# Reading a nanobody interface on ribosomal protein eL20

The target is the archaeal large ribosomal subunit protein eL20.

Target sequence: MAKIFRITGIMSKKGKDPLYFRKEYKALKPEDALEILYSEFGGRYKVKRSRIKILNIEEIKPEDVTDPVLKKLVTA

Starting nanobody, numbered sequentially along the chain: EVQLLESGGGEVQPGGSLRLSCAASGSTIGYNMMSWYRQAPGKQREWVSTIIFLGDTDYAESVKGRFTISRDNAKNTLYLQMSSLRAEDTAVYYCARYSVSGSYSTLEPKYWGQGTLVTVKP

Computed backbone of the complex, before any changes:
Amino acid sequence: MAKIFRITGIMSKKGKDPLYFRKEYKALKPEDALEILYSEFGGRYKVKRSRIKILNIEEIKPEDVTDPVLKKLVTA
Amino acid sequence: EVQLLESGGGEVQPGGSLRLSCAASGSTIGYNMMSWYRQAPGKQREWVSTIIFLGDTDYAESVKGRFTISRDNAKNTLYLQMSSLRAEDTAVYYCARYSVSGSYSTLEPKYWGQGTLVTVKP
Repeated sequence: MAKIFRITGIMSKKGKDPLYFRKEYKALKPEDALEILYSEFGGRYKVKRSRIKILNIEEIKPEDVTDPVLKKLVTA
Repeated sequence: EVQLLESGGGEVQPGGSLRLSCAASGSTIGYNMMSWYRQAPGKQREWVSTIIFLGDTDYAESVKGRFTISRDNAKNTLYLQMSSLRAEDTAVYYCARYSVSGSYSTLEPKYWGQGTLVTVKP
């Protein structure tokens, strides 16, 4: 059964202040959610894994989802 | 529901050692940012040590070199190995699990245990 994971961390770009991020992903296990995060940041934002520090991964319930697109997909 | 229960506190002589445990229930702790805090009588709760997702650790300067934070994911338990204990280490020790508050974007200690008392005799 797919679950929902919230990943919290810090990312940085050369010459810029670090930014906190919070991302929510539907995945079977936390490792899968992490790979989705790395692919999105690498492909969409051009941020290498070495500039991403993962602080926390937690499983959340559908009602706790804050991403509006994901919330529509996981709540009924 | 997430529940944390500390144990392992007690009375010890200066220079002694104790290992504190924090048993977690409700969900797996291996992916969570977790910390130990302590509160001495009449003082504010202070941060002691943190462990993050991949096991990186950090320590308050006052305990660096004497305390070691670790966890055992199979037992779903966080540990604080304390050595070279001093009178100023006397406090109630708390474990904490971080989470993001619903409306807020910051990661903060949200789940707390009830504490375990460590007393270092003068």

Every structure and verdict here is a computed prediction, with nothing measured in a lab.

## 1. Ser99Asn

In the binder's CDR3 loop, Ser99 hydrogen-bonds to target Glu58. Is Ser99Asn predicted to be affinity-enhancing, affinity-reducing or neutral?

Result: Affinity-reducing, in the model. The candidate cannot be placed reliably on the target. Asparagine may be too long to reproduce serine's bond.

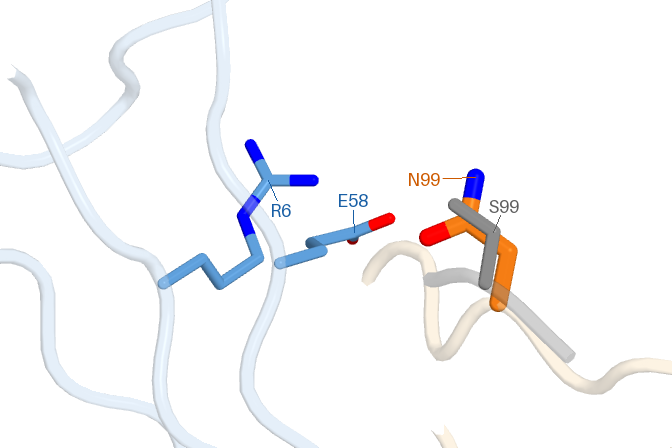
Ser99Asn, with the old side chain gray, the new one orange, and target Arg6 and Glu58 blue. Dashes in these pictures mark polar contacts in a single prediction; only those that persist from model to model count as bonds in the text.

## 2. Ile52Thr

The binder's Ile52, in CDR2, rests against target Lys53 and Leu55. Would Ile52Thr make the binder better?

Result: Probably not; it looks worse. Its placement is uncertain, but smaller, more polar threonine plausibly covers those hydrocarbon surfaces less well.

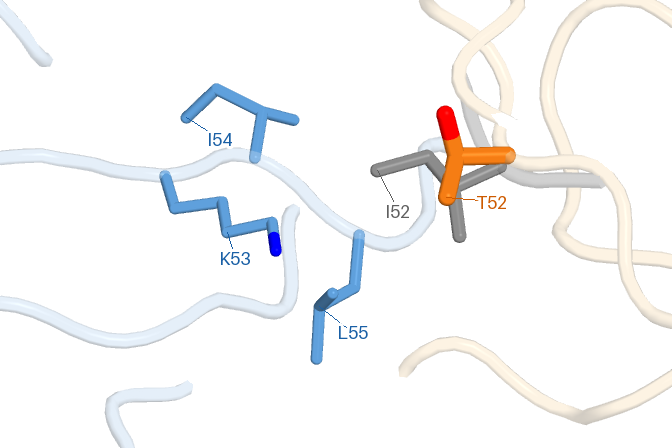
Ile52Thr, overlaid on the parent's pose, with target Lys53, Ile54 and Leu55.

## 3. Ile52Val and Ser99His

This candidate alters both the packing against target Lys53 and Leu55 and the partner of target Glu58. Do Ile52Val and Ser99His compromise binding?

Result: Yes, predicted binding is compromised. No dependable arrangement emerges, and either the shorter valine or the bulkier histidine could be responsible.

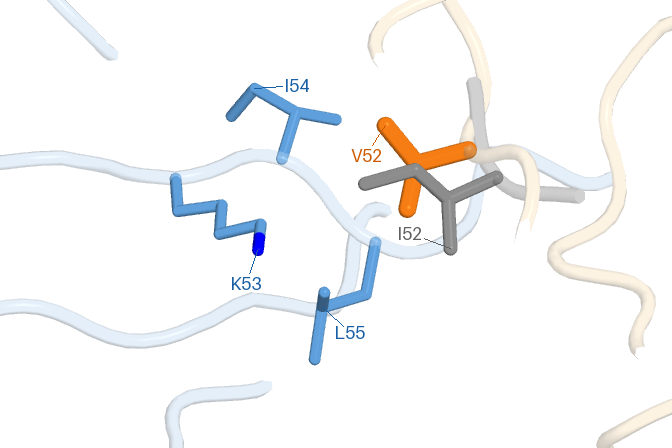
Ile52Val with target Lys53, Ile54 and Leu55.

## 4. Ser99Lys

Ser99Lys gives a positive charge to the position bonded to target Glu58. What does it do to affinity?

Result: It is predicted to reduce it. The binding geometry is unresolved; lysine's length may outweigh any attraction between opposite charges.

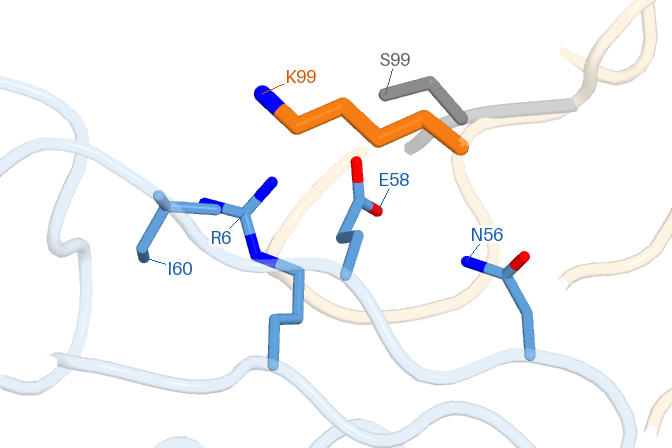
Ser99Lys, overlaid on the parent's pose, with target Arg6, Asn56 and Glu58.

## 5. Ile52Thr and Val100Thr

Binder Ile52 meets target Lys53 and Leu55, while Val100 in CDR3 lies against target Arg6 and Arg22. Does threonine at both positions enhance affinity, reduce it or neither?

Result: Predicted affinity is reduced, and the contacts are unclear. Ile52Thr already hurts alone, so this says little about Val100Thr.

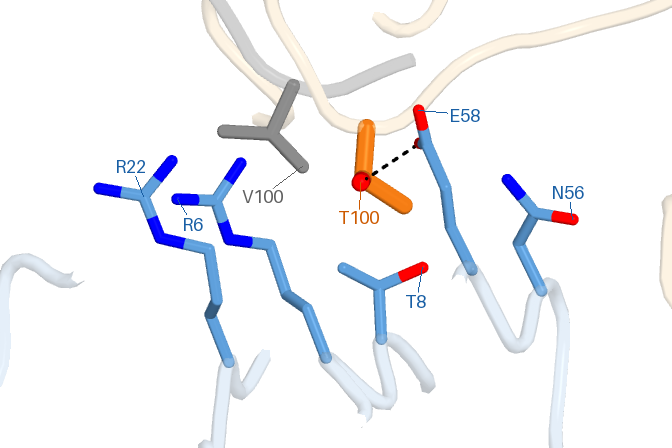
Val100Thr with target Arg6, Thr8 and Arg22.

## 6. Phe53Asn and Asp56Leu

In CDR2, Phe53 nestles against target Leu34, Ile54 and Ile57 and bonds backbone to backbone with Leu55. Binder Asp56 only grazes target Lys53. Would Phe53Asn with Asp56Leu improve the binder?

Result: Probably not; it looks worse, with no trustworthy placement. Removing a ring from a hydrophobic patch is a likely cost, though Asp56Leu may contribute.

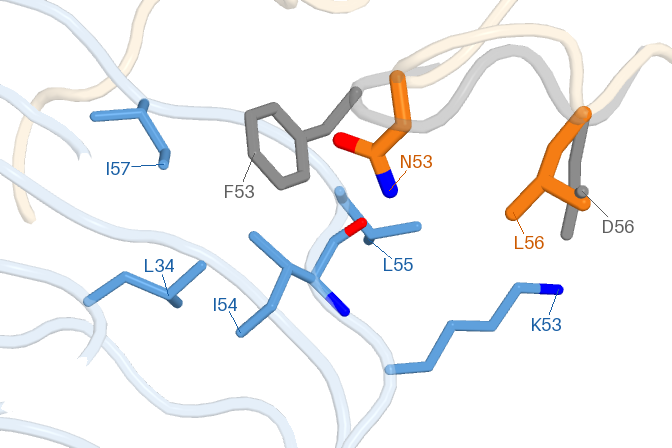
Phe53Asn and Asp56Leu, overlaid on the parent's pose, with target Leu34, Lys53, Ile54 and Ile57.

## 7. Ile52Met and Phe53Tyr

Binder Ile52 and Phe53 together cover the target surface around Leu34, Ile54 and Leu55. Do the milder mutations Ile52Met and Phe53Tyr compromise binding?

Result: Yes, binding is expected to suffer. The model cannot position this candidate with confidence. Methionine's flexibility or tyrosine's hydroxyl might disturb a close nonpolar fit.

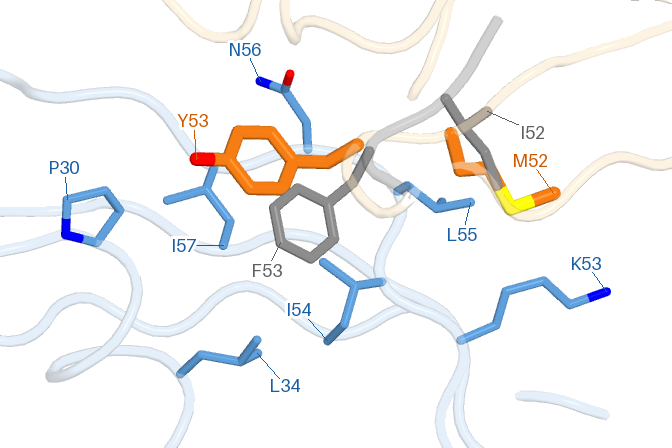
Ile52Met and Phe53Tyr with target Leu34, Lys53, Leu55 and Ile57.

## 8. Met33Ile and Ser105Tyr

Met33 in CDR1 leans on target Leu55, and its backbone bonds to target Asn56. Ser105 in CDR3 brushes target Arg22. What do Met33Ile and Ser105Tyr do to affinity?

Result: They lower it in the prediction, leaving the pose uncertain. Either isoleucine's branching or tyrosine's bulk could be hard to accommodate.

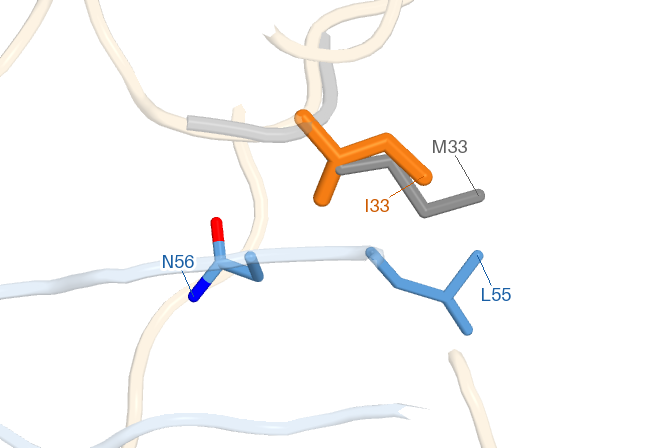
Met33Ile, overlaid on the parent's pose, with target Leu55 and Asn56.

## 9. Val100Asp

Binder Val100 presents a nonpolar side chain to target Arg6 and Arg22. Is Val100Asp affinity-enhancing, affinity-reducing or neutral?

Result: Affinity-enhancing, as modelled, and it becomes the parent sequence. Asp100 forms a salt bridge with target Arg22, hydrogen-bonds to Tyr20 and fits against Arg6, Thr8 and Arg22. Its backbone bonds to target Arg6 and Glu58.

The backbones of binder Ser105 and Leu107 also gain bonds to target Arg22 and Tyr20, respectively. A carboxylate likely suits this basic patch and helps settle the loop.

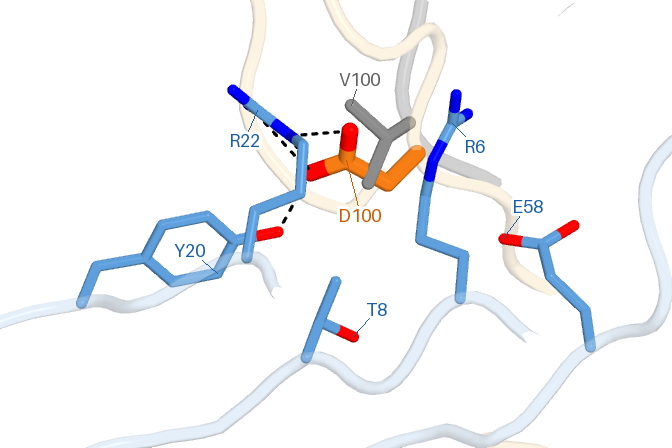
Val100Asp with target Arg6, Tyr20 and Arg22.

## 10. Ser99Arg

Binder Ser99 still bonds to target Glu58. Would Ser99Arg improve the new parent sequence?

Result: Probably not; it looks far worse and has no reliable pose. As with asparagine and lysine, the position seems to lack room for a larger side chain.

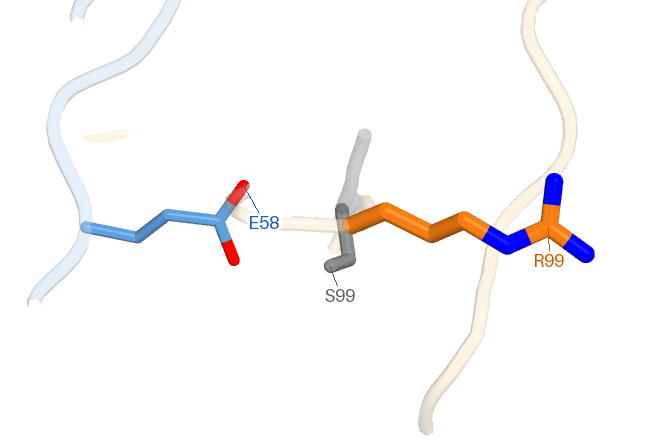
Ser99Arg, overlaid on the parent's pose, with target Glu58.

## 11. Asp100Gln

Binder Asp100 engages target Arg22 and Tyr20. Does Asp100Gln, which lengthens and neutralizes the side chain, compromise binding?

Result: Yes, computed binding weakens. Gln100 bonds to target Thr8 but loses the salt bridge and the Tyr20 bond, and the backbone bonds from binder Ser105 and Leu107 disappear. A new salt bridge from binder Asp56 to target Lys53 apparently cannot compensate.

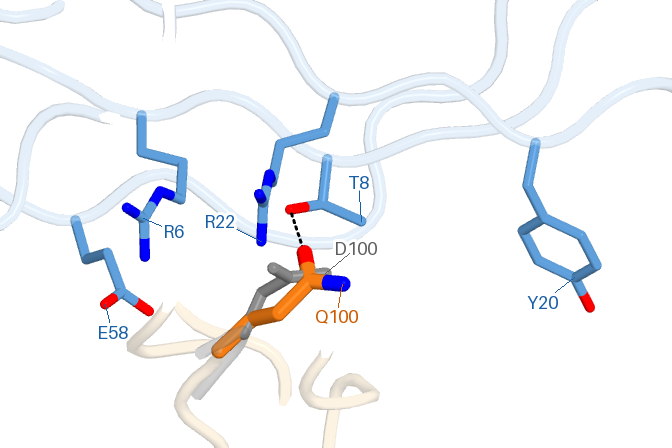
Asp100Gln with target Thr8, Tyr20 and Arg22.

## 12. Leu54Gln and Asp100Tyr

Leu54 in CDR2 makes no lasting target contact, while binder Asp100 pairs with target Arg22. What do Leu54Gln and Asp100Tyr do to affinity?

Result: They raise predicted affinity, and both join the parent sequence. Gln54 hydrogen-bonds to target Tyr38 and the Ile54 backbone, resting against Lys53 and Ile54. Tyr100 lies against target Arg6 and Arg22, hydrogen-bonds to Arg22 and keeps the backbone bond to Glu58.

Binder Asp56 gains a salt bridge to target Lys53, while position 100's salt bridge and Ser105's backbone bond are lost. The gains seem to outweigh the losses, but neither mutation can be credited alone.

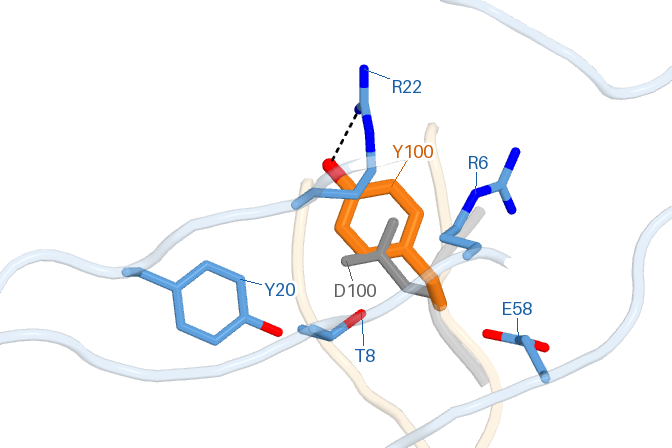
Asp100Tyr with target Arg6, Arg22 and Glu58.

## 13. Gln54Asp and Arg97Asn

Binder Gln54 links target Tyr38 and Ile54; Arg97 in CDR3 has no consistent target partner. Is Gln54Asp with Arg97Asn enhancing, reducing or neutral for affinity?

Result: Strongly reducing, by prediction. Asp54 only skims target Lys53 and Ile54, and binder Leu107 loses its bond to target Tyr20. Aspartate is shorter and lacks glutamine's side-chain hydrogen-bond donor, which may matter, though Arg97Asn could also unsettle CDR3.

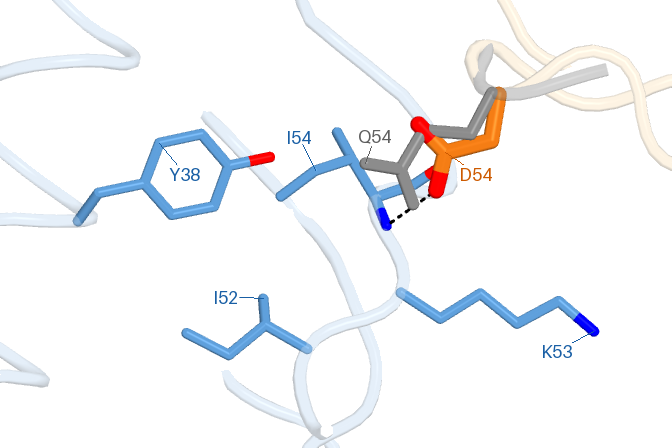
Gln54Asp with target Tyr38, Lys53 and Ile54.

## 14. Gly30Arg

Gly30 in CDR1 has no regular contact with the target. Would Gly30Arg make the binder better?

Result: Probably, yes, and it enters the parent sequence. Arg30 forms a salt bridge with Glu31 on a target helix, and binder Met33 gains packing against target Asn56. The long, positive side chain likely helps by reaching a charge that glycine cannot.

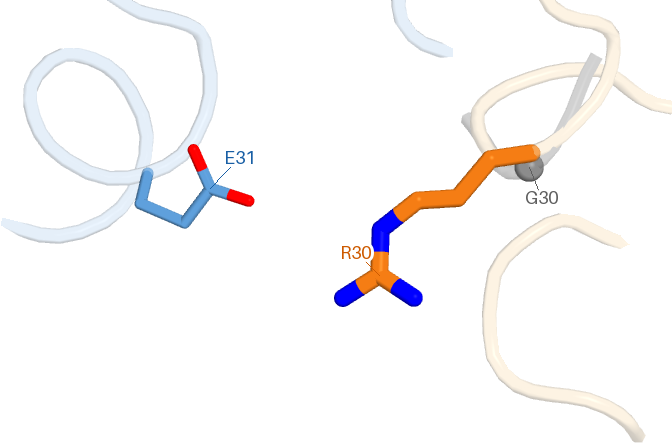
Gly30Arg with target Glu31.

## 15. Gln54Tyr

Binder Gln54 bonds to target Tyr38 and the Ile54 backbone. Does Gln54Tyr compromise binding?

Result: Yes, modelled binding is weaker. Tyr54 keeps the bond to target Tyr38 and the packing against Ile54 but drops the backbone bond, suggesting that this bond is part of glutamine's value.

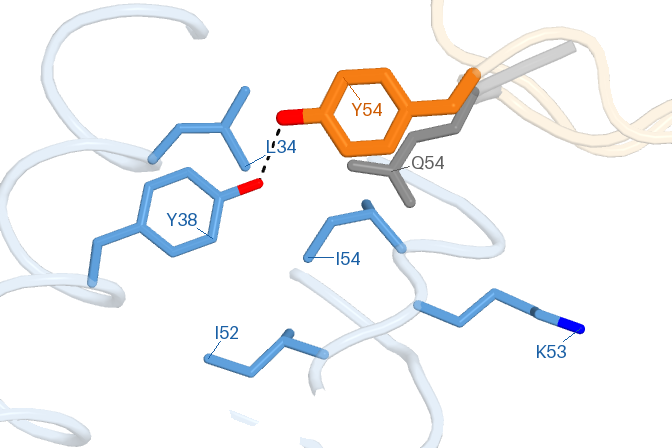
Gln54Tyr with target Tyr38 and Ile54.

## 16. Ser105Ile

Binder Ser105 now makes only glancing contact with target Tyr20. What does Ser105Ile do to affinity?

Result: It is expected to reduce it. Ile105 hardly engages target Tyr20 and Arg22, and binder Leu107 loses its backbone bond to Tyr20. The branched side chain may nudge the loop out of position.

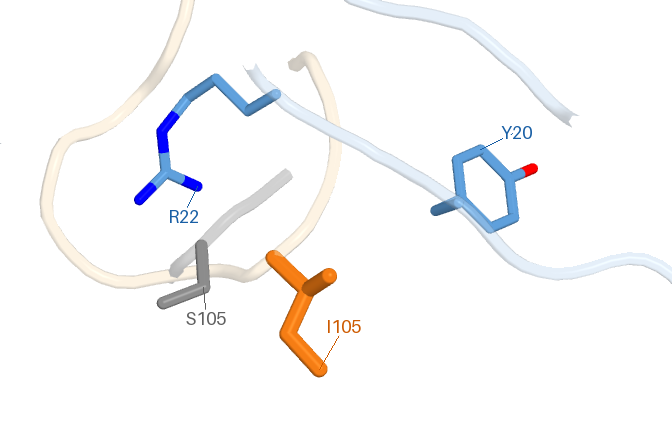
Ser105Ile with target Tyr20 and Arg22.

## 17. Ile52Thr and Phe53Glu

Binder Ile52 covers target Lys53 and Leu55, and Phe53 covers target Leu34, Ile54 and Ile57. Does Ile52Thr with Phe53Glu enhance affinity, reduce it or neither?

Result: Predicted affinity falls sharply, with no credible placement. Ile52Thr is unfavorable alone, and a charge facing a hydrophobic patch probably adds to the cost.

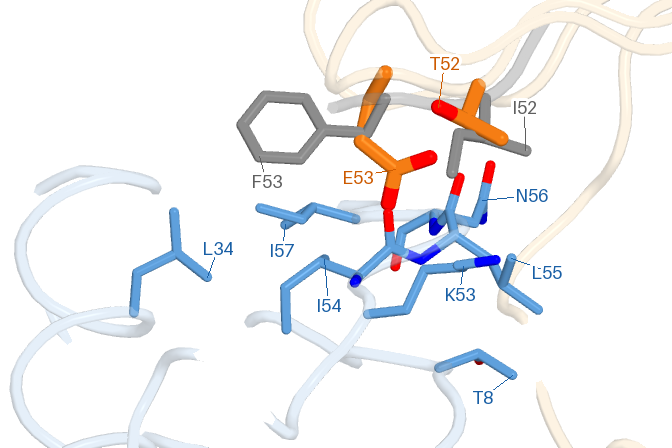
Ile52Thr and Phe53Glu, overlaid on the parent's pose, with target Leu34, Ile54, Leu55 and Ile57.

## What eL20 wants from a binder

Candidate 14 is best overall, carrying Gly30Arg, Leu54Gln and Val100Tyr relative to the start. It ranks far above the starting nanobody, and its interface is predicted with moderate confidence.

Final sequence: EVQLLESGGGEVQPGGSLRLSCAASGSTIRYNMMSWYRQAPGKQREWVSTIIFQGDTDYAESVKGRFTISRDNAKNTLYLQMSSLRAEDTAVYYCARYSYSGSYSTLEPKYWGQGTLVTVKP

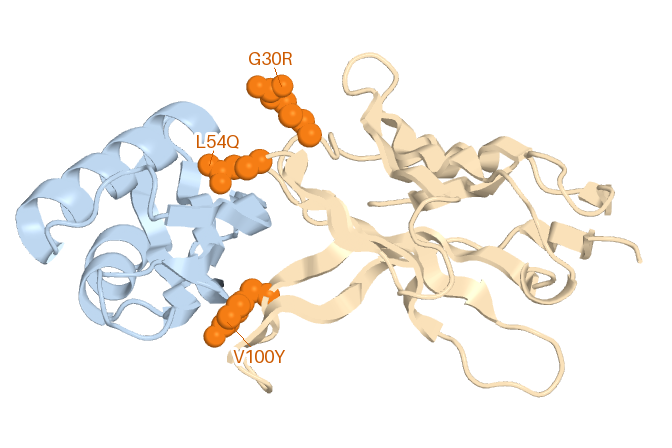
The final complex, with the target pale blue, the binder pale orange and side chains that differ from the start as orange spheres.

The predictions favor a hydrophobic center along the target strand from Lys53 to Ile57. Binder Tyr31, Met33, Ile52, Phe53 and Leu107 supply the packing, Tyr31 and Phe53 pair with the strand's backbone, and Asn32 adds hydrogen bonds.

Around that center, they favor matched polar partners: binder Arg30 for target Glu31, Gln54 for target Tyr38 and the Ile54 backbone, Asp56 for target Lys53, and a small Ser99 for target Glu58. At binder position 100, facing target Arg6 and Arg22, aspartate beats valine and glutamine, while tyrosine does well alongside Gln54.

They disfavor larger residues at binder position 99 and added polarity at 52 and probably 53. Changes that cost Gln54 its bond to the target backbone, or Leu107 its bond to target Tyr20, also look best avoided.